Reading a nanobody interface with a DUF7660 protein

The surface covered by this nanobody is mostly helical, mixing charged side chains with tyrosines and small nonpolar residues, with loops completing the site. It belongs to the target, a DUF7660 domain-containing protein from Flavobacteriaceae.

Target sequence: MINIHSRKEFINFLEGLLKEYPENWENHKMEDFLEAMIRYSDAVQQYYKNTDQGINADEAQWKVFADIIKGASMYE

Starting nanobody: DVQLVESGGGLVQAGGSLRLSCAASGFTFSYSNMYWGRQAPGKGREWVSDIKGLTRRKYYASSVKGRFTISRDNAKNTLYLQMNNLKPEDTALYYCVKRGLPGLPGFTDVWGQGTQVTVSS

The two are predicted to dock like this:
């Protein structure tokens, strides 16, 4: 995952994600995307612990939002 | 730590019924997508049925559709498989599985130990 530390980098991330639509997205319905957002939001803290990233997902930050959105959009 | 403990297997005559249960712990069960897999003797693992956590949508392999019913009780952290009109080809070790998250490397599916179902003719 690319480290994202600013609003500008987050915008660039979203533009890149949009370029992958629809061919590389798994979720095409809003309901499925939001459902997946819940699952990825629940899991990312353990993911950061497992990979020693030193990230506290309870603190709002651009990287956490990007990781959740990418999982929920492109993967499922 | 994720734990999945299946029960309810046994020996049953063809045409009979069994209800499998899976007690789950160590994760947020209500958010998790769950499925049943099985492995018949000498064969690879086969997906049987899955159920989404939040939307509760259910899916079935063609070989079991109409005979098996997947369900879940999120208050009890329990996954179920009601198996009716059982056939000898349903004989297998049945596994409860927590579906992983492909967008998070290393978050692969977690399999229980399985419960044996044997259907005699």
């Amino acid at each position: 995952m690319i480290n994202i530390h600013s609003r500008k980098e987050f915008i660039n991330f979203l533009e890149g994600l949009l370029k992958e639509y629809p061919e590389n997205w798994e979720n095409h319905k809003m309901e499925d995307f939001l459902e997946a957002m819940i699952r990825y939001s629940d899991a990312v803290q353990q993911y950061y612990k497992n990979t020693d990233q030193g990230i506290n997902a309870d603190e709002a930050q651009w990287k956490v939002f990007a990781d959740i959105i990418k999982g929920a959009s492109m993967y499922e | 730590d994720v734990q999945l403990v299946e029960s309810g297997g046994g020996l049953v005559q063809a045409g009979g019924s069994l209800r499998l249960s899976c007690a789950a712990s160590g994760f947020t069960f209500s958010y998790s997508n769950m499925y049943w897999g099985r492995q018949a003797p000498g064969k690879g693992r086969e997906w049987v049925s899955d159920i989404k956590g939040l939307t509760r949508r259910k899916y079935y392999a063609s070989s079991v559709k109409g005979r098996f019913t997947i369900s879940r009780d999120n208050a009890k952290n329990t996954l179920y498989l009601q198996m009716n009109n059982l056939k000898p080809e349903d004989t297998a070790l049945y596994y409860c599985v927590k579906r992983g998250l492909p967008g998070l490397p290393g978050f692969t599916d977690v399999w229980g130990q399985g419960t044996q179902v044997t259907v005699s003719s």

All structures and binding effects here are computed, not measured. Numbering is sequential along each chain and follows no antibody scheme. Every substitution is made in the template, the best nanobody so far.

Problem: Leu104 in CDR3 rests against target Tyr40, Ala43 and Tyr47. What does L104F do?

Solution: Predicted binding is improved, and this mutant becomes the template. Phe104 keeps those contacts and adds target Val44, probably filling the hydrophobic patch more completely.

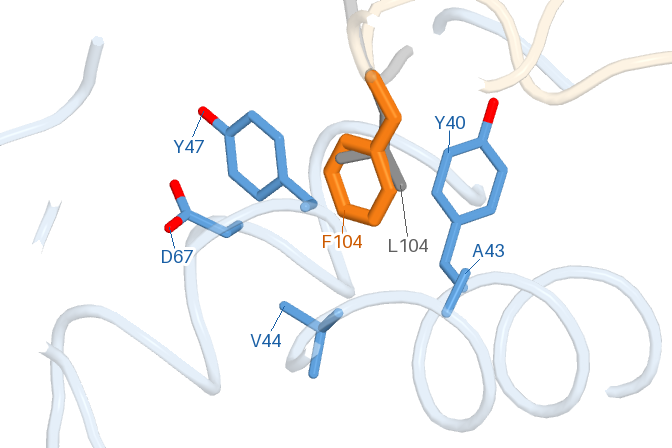
L104F beside target Tyr40, Ala43, Val44 and Tyr47, with the old side chain gray, the new one orange and target residues blue. Here and below, any dashes link polar atoms that lie close in one sampled model; a bond that most other predictions lack is treated as absent in the text.

Problem: Pro102 in CDR3 touches target Tyr75, and its backbone hydrogen-bonds to Tyr40. How does P102K fare?

Solution: Predicted binding is essentially unchanged, so the template stays. Lys102 forms a salt bridge with target Glu76 while binder Lys52 loses its own, suggesting an even trade.

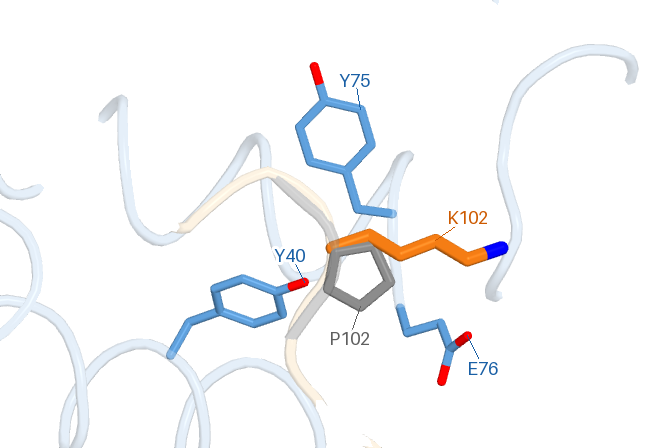
P102K with target Tyr40, Tyr75 and Glu76.

Problem: In CDR1, Ser32 grazes target Arg39 and Asn33 hydrogen-bonds to it. What follows from S32Y with N33T?

Solution: The pair is favored by the calculation and carried forward. Tyr32 lies against target Arg39 and hydrogen-bonds to Asp42, while Thr33 hardly reaches Arg39. Binder Thr55 also engages target Glu35. Neither substitution can be credited alone.

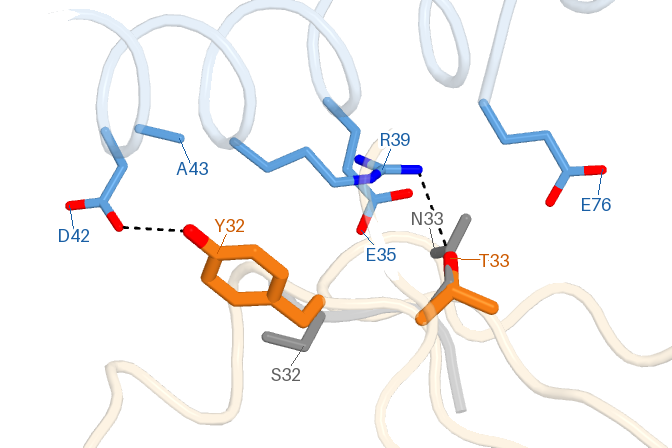
S32Y and N33T near target Arg39 and Asp42.

Problem: The backbone of Gly53 in CDR2 hydrogen-bonds to target Glu35, and Arg99 in CDR3 salt-bridges target Glu76. What about G53Y with R99H?

Solution: This is a far poorer predicted binder and is dropped. Tyr53 adds packing against target Glu35 and Ile38, but His99 scarcely meets Glu76. The lost salt bridge, bulk at position 53, or both may be responsible.

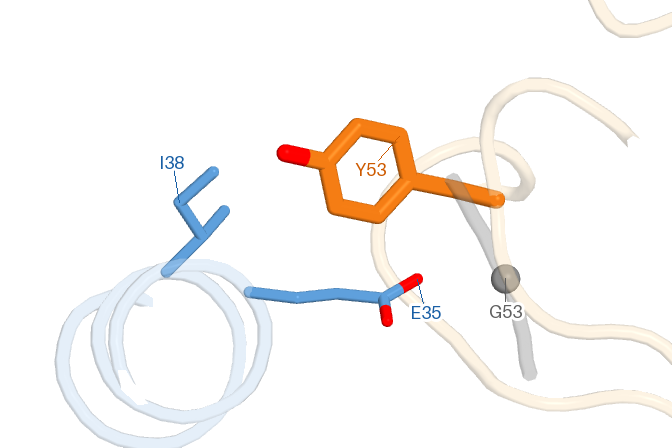
G53Y with target Glu35 and Ile38.

Problem: Tyr31 in CDR1 contacts target Ile38 and Asp42, and Gly53 bonds to target Glu35. How do Y31R and G53P compare?

Solution: Predicted binding is sharply reduced. Arg31 salt-bridges target Asp42 but leaves Ile38, and Pro53, which has no amide hydrogen, loses the backbone bond. The new charge pair apparently cannot compensate.

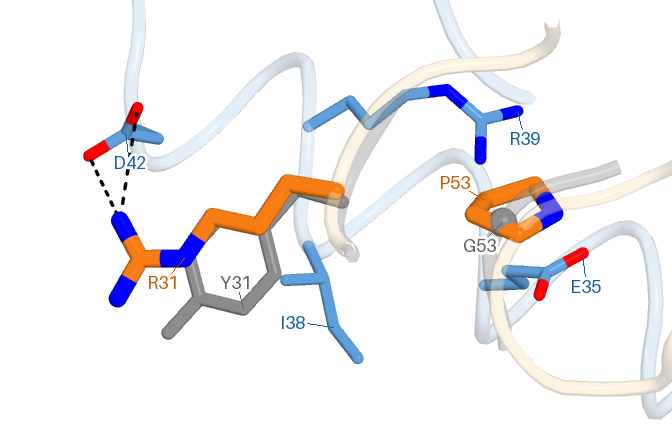
Y31R and G53P near target Glu35, Ile38 and Asp42.

Problem: Binder Tyr31 meets target Ile38 and Asp42, Pro102 meets Tyr40 and Tyr75, and Phe104 covers the hydrophobic patch. What do Y31H, P102M and F104W do together?

Solution: They are strongly disfavored by the calculation. Met102 preserves its position's contacts and Trp104 adds target Asp67, but His31 loses Asp42 and binder Thr55 leaves target Glu35. Those losses or an oversized ring could be the cause.

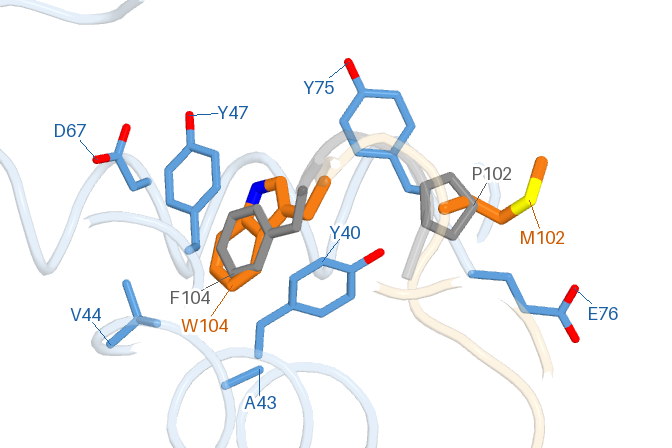
F104W and P102M near target Tyr40, Tyr47, Asp67 and Tyr75.

Problem: With Tyr31 on target Ile38 and Asp42, and Gly53 bonded to target Glu35, what is the effect of Y31F plus G53R?

Solution: The pair is expected to hurt. Phe31 retains the packing, but Arg53 only leans on target Glu35, which loses hydrogen bonds to binder positions 53 and 55. A disturbed CDR2 is plausible, though Y31F may contribute.

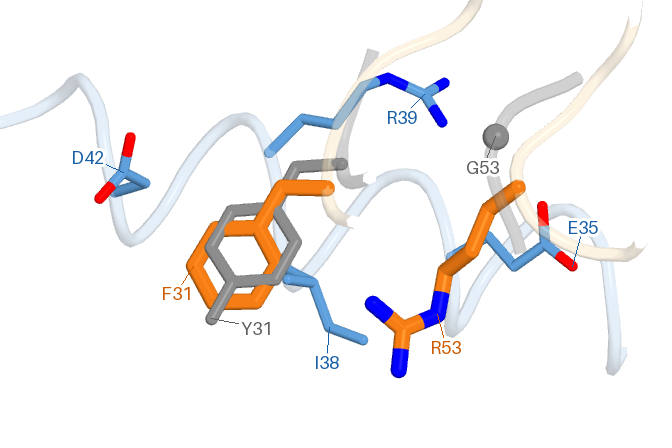
Y31F and G53R near target Glu35, Ile38 and Asp42.

Problem: Arg99 lies against target Glu76 in a salt bridge. Does R99K matter?

Solution: Predicted binding is about the same, and the template stands. Lys99 keeps both interactions, suggesting that either positive side chain serves.

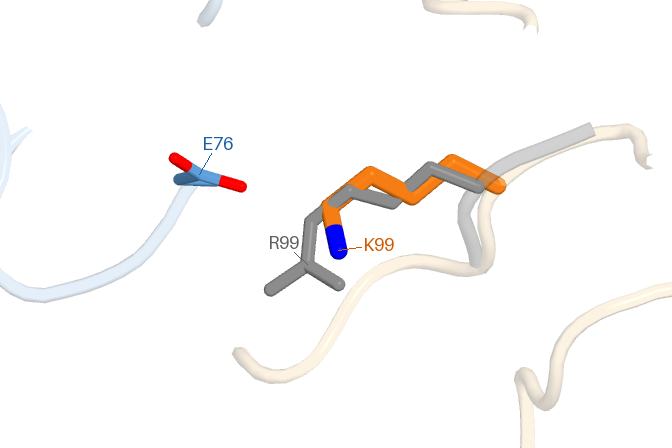
R99K with target Glu76.

Problem: Starting from the same bridge between Arg99 and target Glu76, what does R99N do?

Solution: It is computed to be unfavorable and is set aside. Asn99 hydrogen-bonds to Glu76, but a short, neutral amide probably cannot replace the charge attraction.

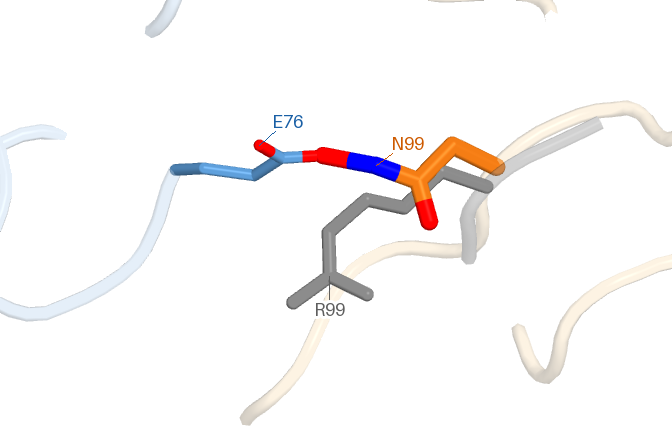
R99N with target Glu76.

Problem: Thr33 only brushes target Arg39. How does T33I fare?

Solution: It gives a better predicted binder and the new template. Ile33 packs against Arg39, likely because a larger nonpolar group suits arginine's hydrocarbon stem. Binder Lys52 also gains a salt bridge to target Asp32.

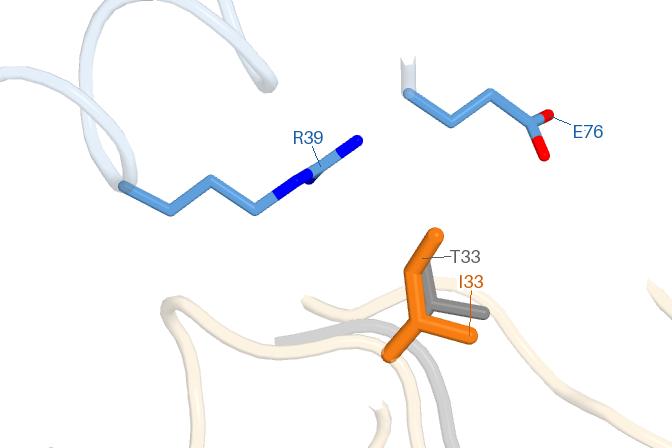
T33I with target Arg39 and Glu76.

Problem: In CDR3, Arg99 pairs with target Glu76, Pro102 touches target Tyr75, and Phe107 covers target Ala43, Gln46 and Tyr47. What comes of R99K, P102G and F107L?

Solution: Predicted binding is improved, and all three enter the template. Lys99 adds packing to the salt bridge, the Gly102 backbone hydrogen-bonds to target Tyr40, and Leu107 keeps Gln46 and Tyr47. The loop may settle more comfortably, but the gain belongs to the set.

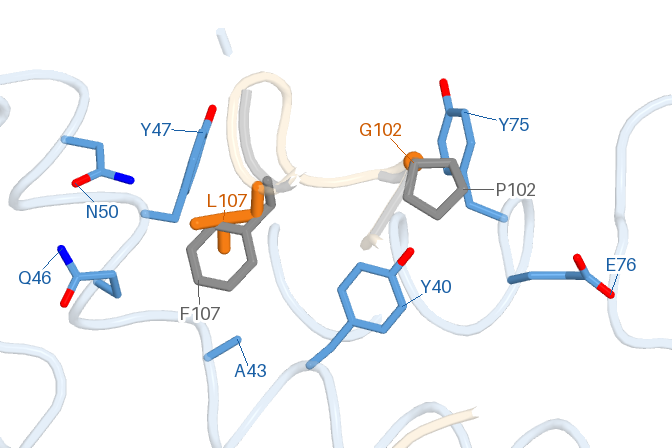
F107L and P102G near target Tyr40, Gln46, Tyr47 and Tyr75.

Problem: Gly103 in CDR3 makes a backbone hydrogen bond to target Tyr40. What does G103F change?

Solution: Predicted binding stays about level, so glycine remains. Phe103 keeps the bond and touches target Ile2, Tyr40, Asp67, Lys70, Gly71 and Tyr75, while binder Phe104 loses Asp67. The contacts do not explain the lack of gain.

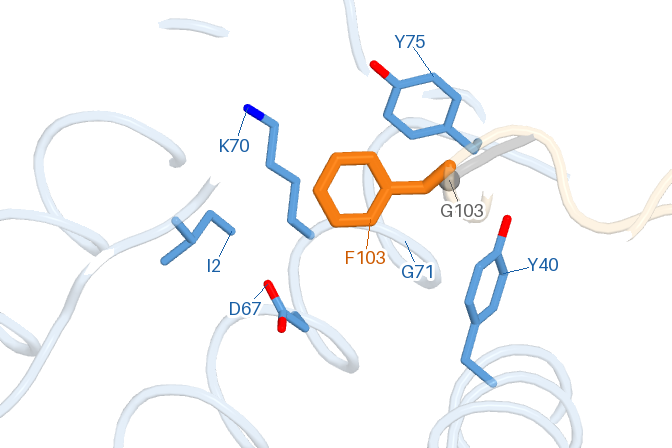
G103F among target Ile2, Tyr40, Asp67, Lys70, Gly71 and Tyr75.

Problem: Gly53 bonds to target Glu35, and Phe104 spans target Tyr40, Ala43, Val44, Tyr47 and Asp67. What about G53I with F104M?

Solution: The mutant is a poorer predicted binder. Ile53 trades the backbone bond for packing, and Met104 loses target Ala43 and Asp67. Either change could account for the decline.

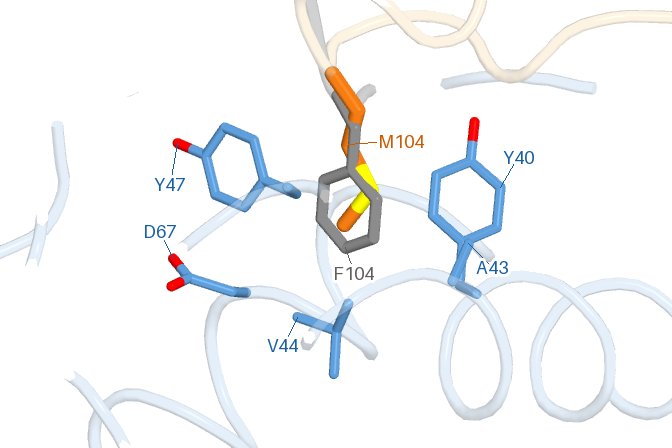
F104M with target Tyr40, Ala43, Val44, Tyr47 and Asp67.

Problem: In CDR2, Leu54 and Thr55 hydrogen-bond to target Glu35, and Thr55 also touches target Glu31. How do L54Y and T55N fare?

Solution: The pair is computed to be roughly neutral and is not kept. Tyr54 rests on target Glu35 and Ile38, and Asn55 adds a hydrogen bond to target Asp32. Binder Gly53 loses its backbone bond, perhaps offsetting these gains.

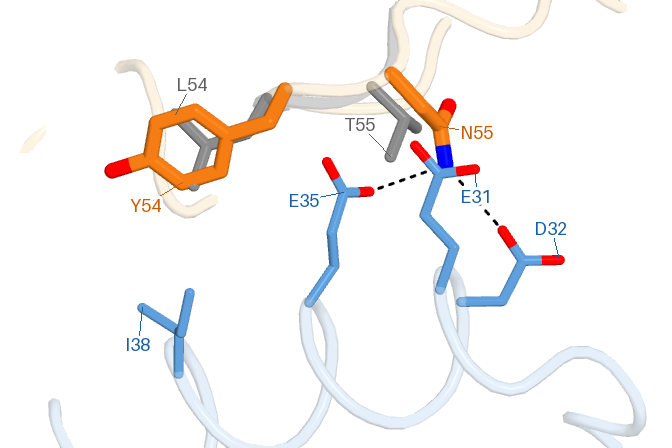
L54Y and T55N with target Glu31, Asp32, Glu35 and Ile38.

Problem: Leu101 in CDR3 sits against target Arg39 and Tyr40. What does L101V do?

Solution: Predicted binding is practically unchanged, and leucine stays. Val101 adds target Ala43, but binder Phe104 and Leu107 lose Asp67 and Tyr47 respectively, so packing seems merely redistributed.

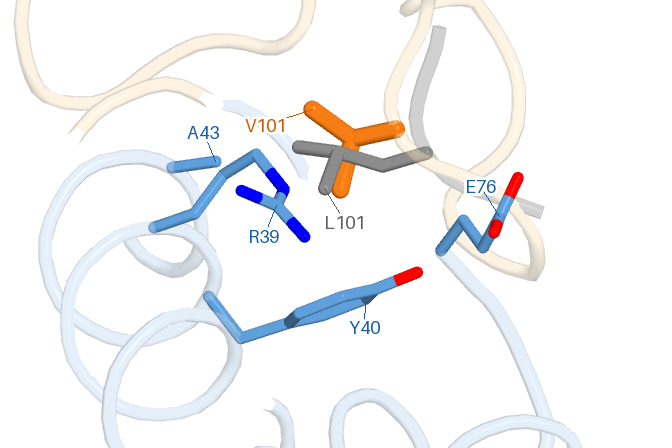
L101V near target Arg39, Tyr40 and Ala43.

Problem: Gly53 holds target Glu35 through its backbone. What happens with G53S?

Solution: The calculation shows no real preference, and the template stands. Ser53 keeps that bond and adds hydrogen bonds to target Glu35 and Arg39, while binder Thr55 loses packing on Glu35. A small side chain apparently fits here.

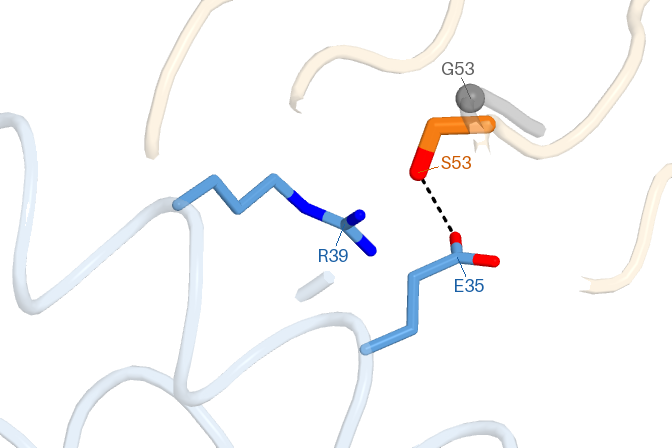
G53S with target Glu35 and Arg39.

Problem: Lys99 touches and salt-bridges target Glu76. Does K99R matter in the current loop?

Solution: Predicted binding is much the same, so lysine remains. Arg99 keeps the bridge, again pointing to charge as the important feature.

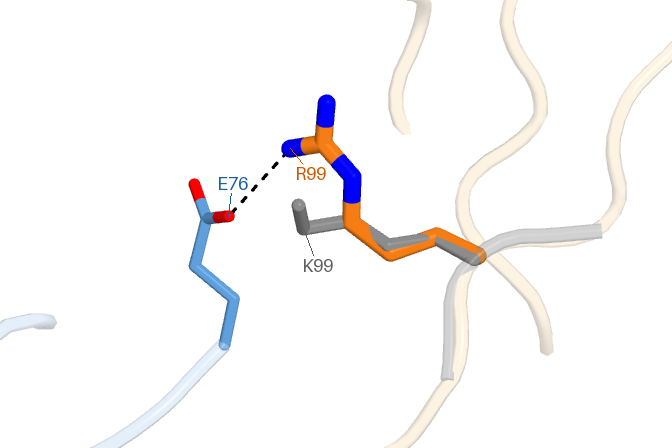
K99R with target Glu76.

Problem: The Gly102 backbone hydrogen-bonds to target Tyr40. What is the effect of G102S?

Solution: It is expected neither to help nor to hurt, and is not adopted. Ser102 bonds to the backbone of target Glu76 instead, probably an even exchange.

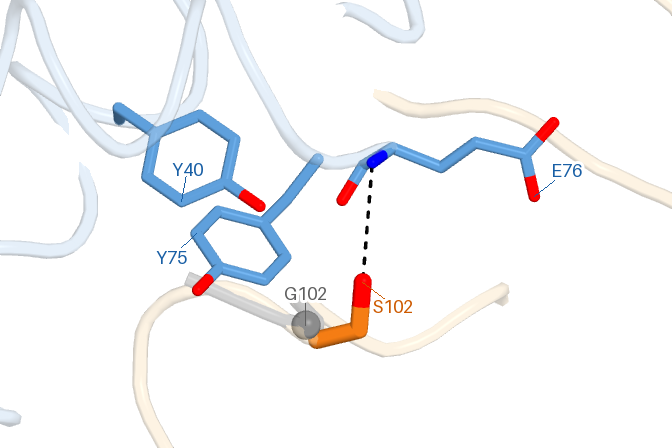
G102S with target Tyr40, Tyr75 and Glu76.

The best design overall carries S32Y, N33I, R99K, P102G, L104F and F107L. It is a far better predicted binder than the start, with a confidently modelled interface.

Final nanobody: DVQLVESGGGLVQAGGSLRLSCAASGFTFSYYIMYWGRQAPGKGREWVSDIKGLTRRKYYASSVKGRFTISRDNAKNTLYLQMNNLKPEDTALYYCVKKGLGGFPGLTDVWGQGTQVTVSS

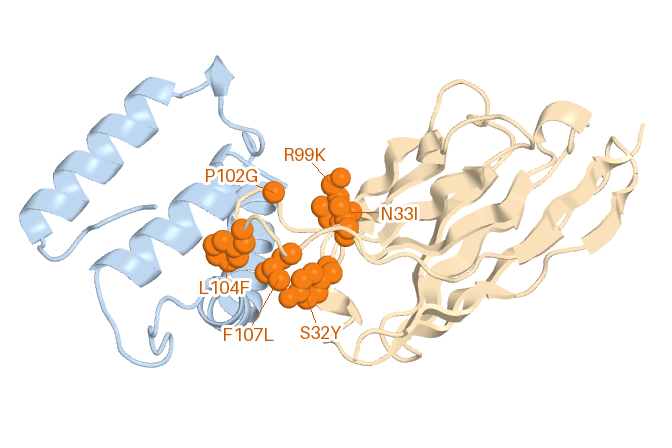
The final complex, with the target pale blue, the binder pale orange and side chains that differ from the start as orange spheres.

Against this target, the predictions favor a nonpolar CDR3 face, with Phe104 on the patch formed by target Tyr40, Ala43, Val44 and Tyr47, flanked by Leu101 and Leu107. They favor lysine or arginine at binder position 99, opposite target Glu76. In CDR1, the preferred combination is Tyr31, Tyr32 and nonpolar Ile33 over target Ile38, Arg39 and Asp42. In CDR2, it is glycine or serine at 53 and a hydrogen-bonding side chain at 55 facing target Glu35, while Arg57, never varied, pairs with target Glu31 and Asp32.

The predictions argue against removing the charge at binder position 99. They also disfavor proline or bulky residues at 53 and replacements of Tyr31 or Phe104, although that evidence comes only from combined substitutions. Positions 54 and 101 to 103 tolerate some variety, but extra contacts there do not by themselves improve predicted binding.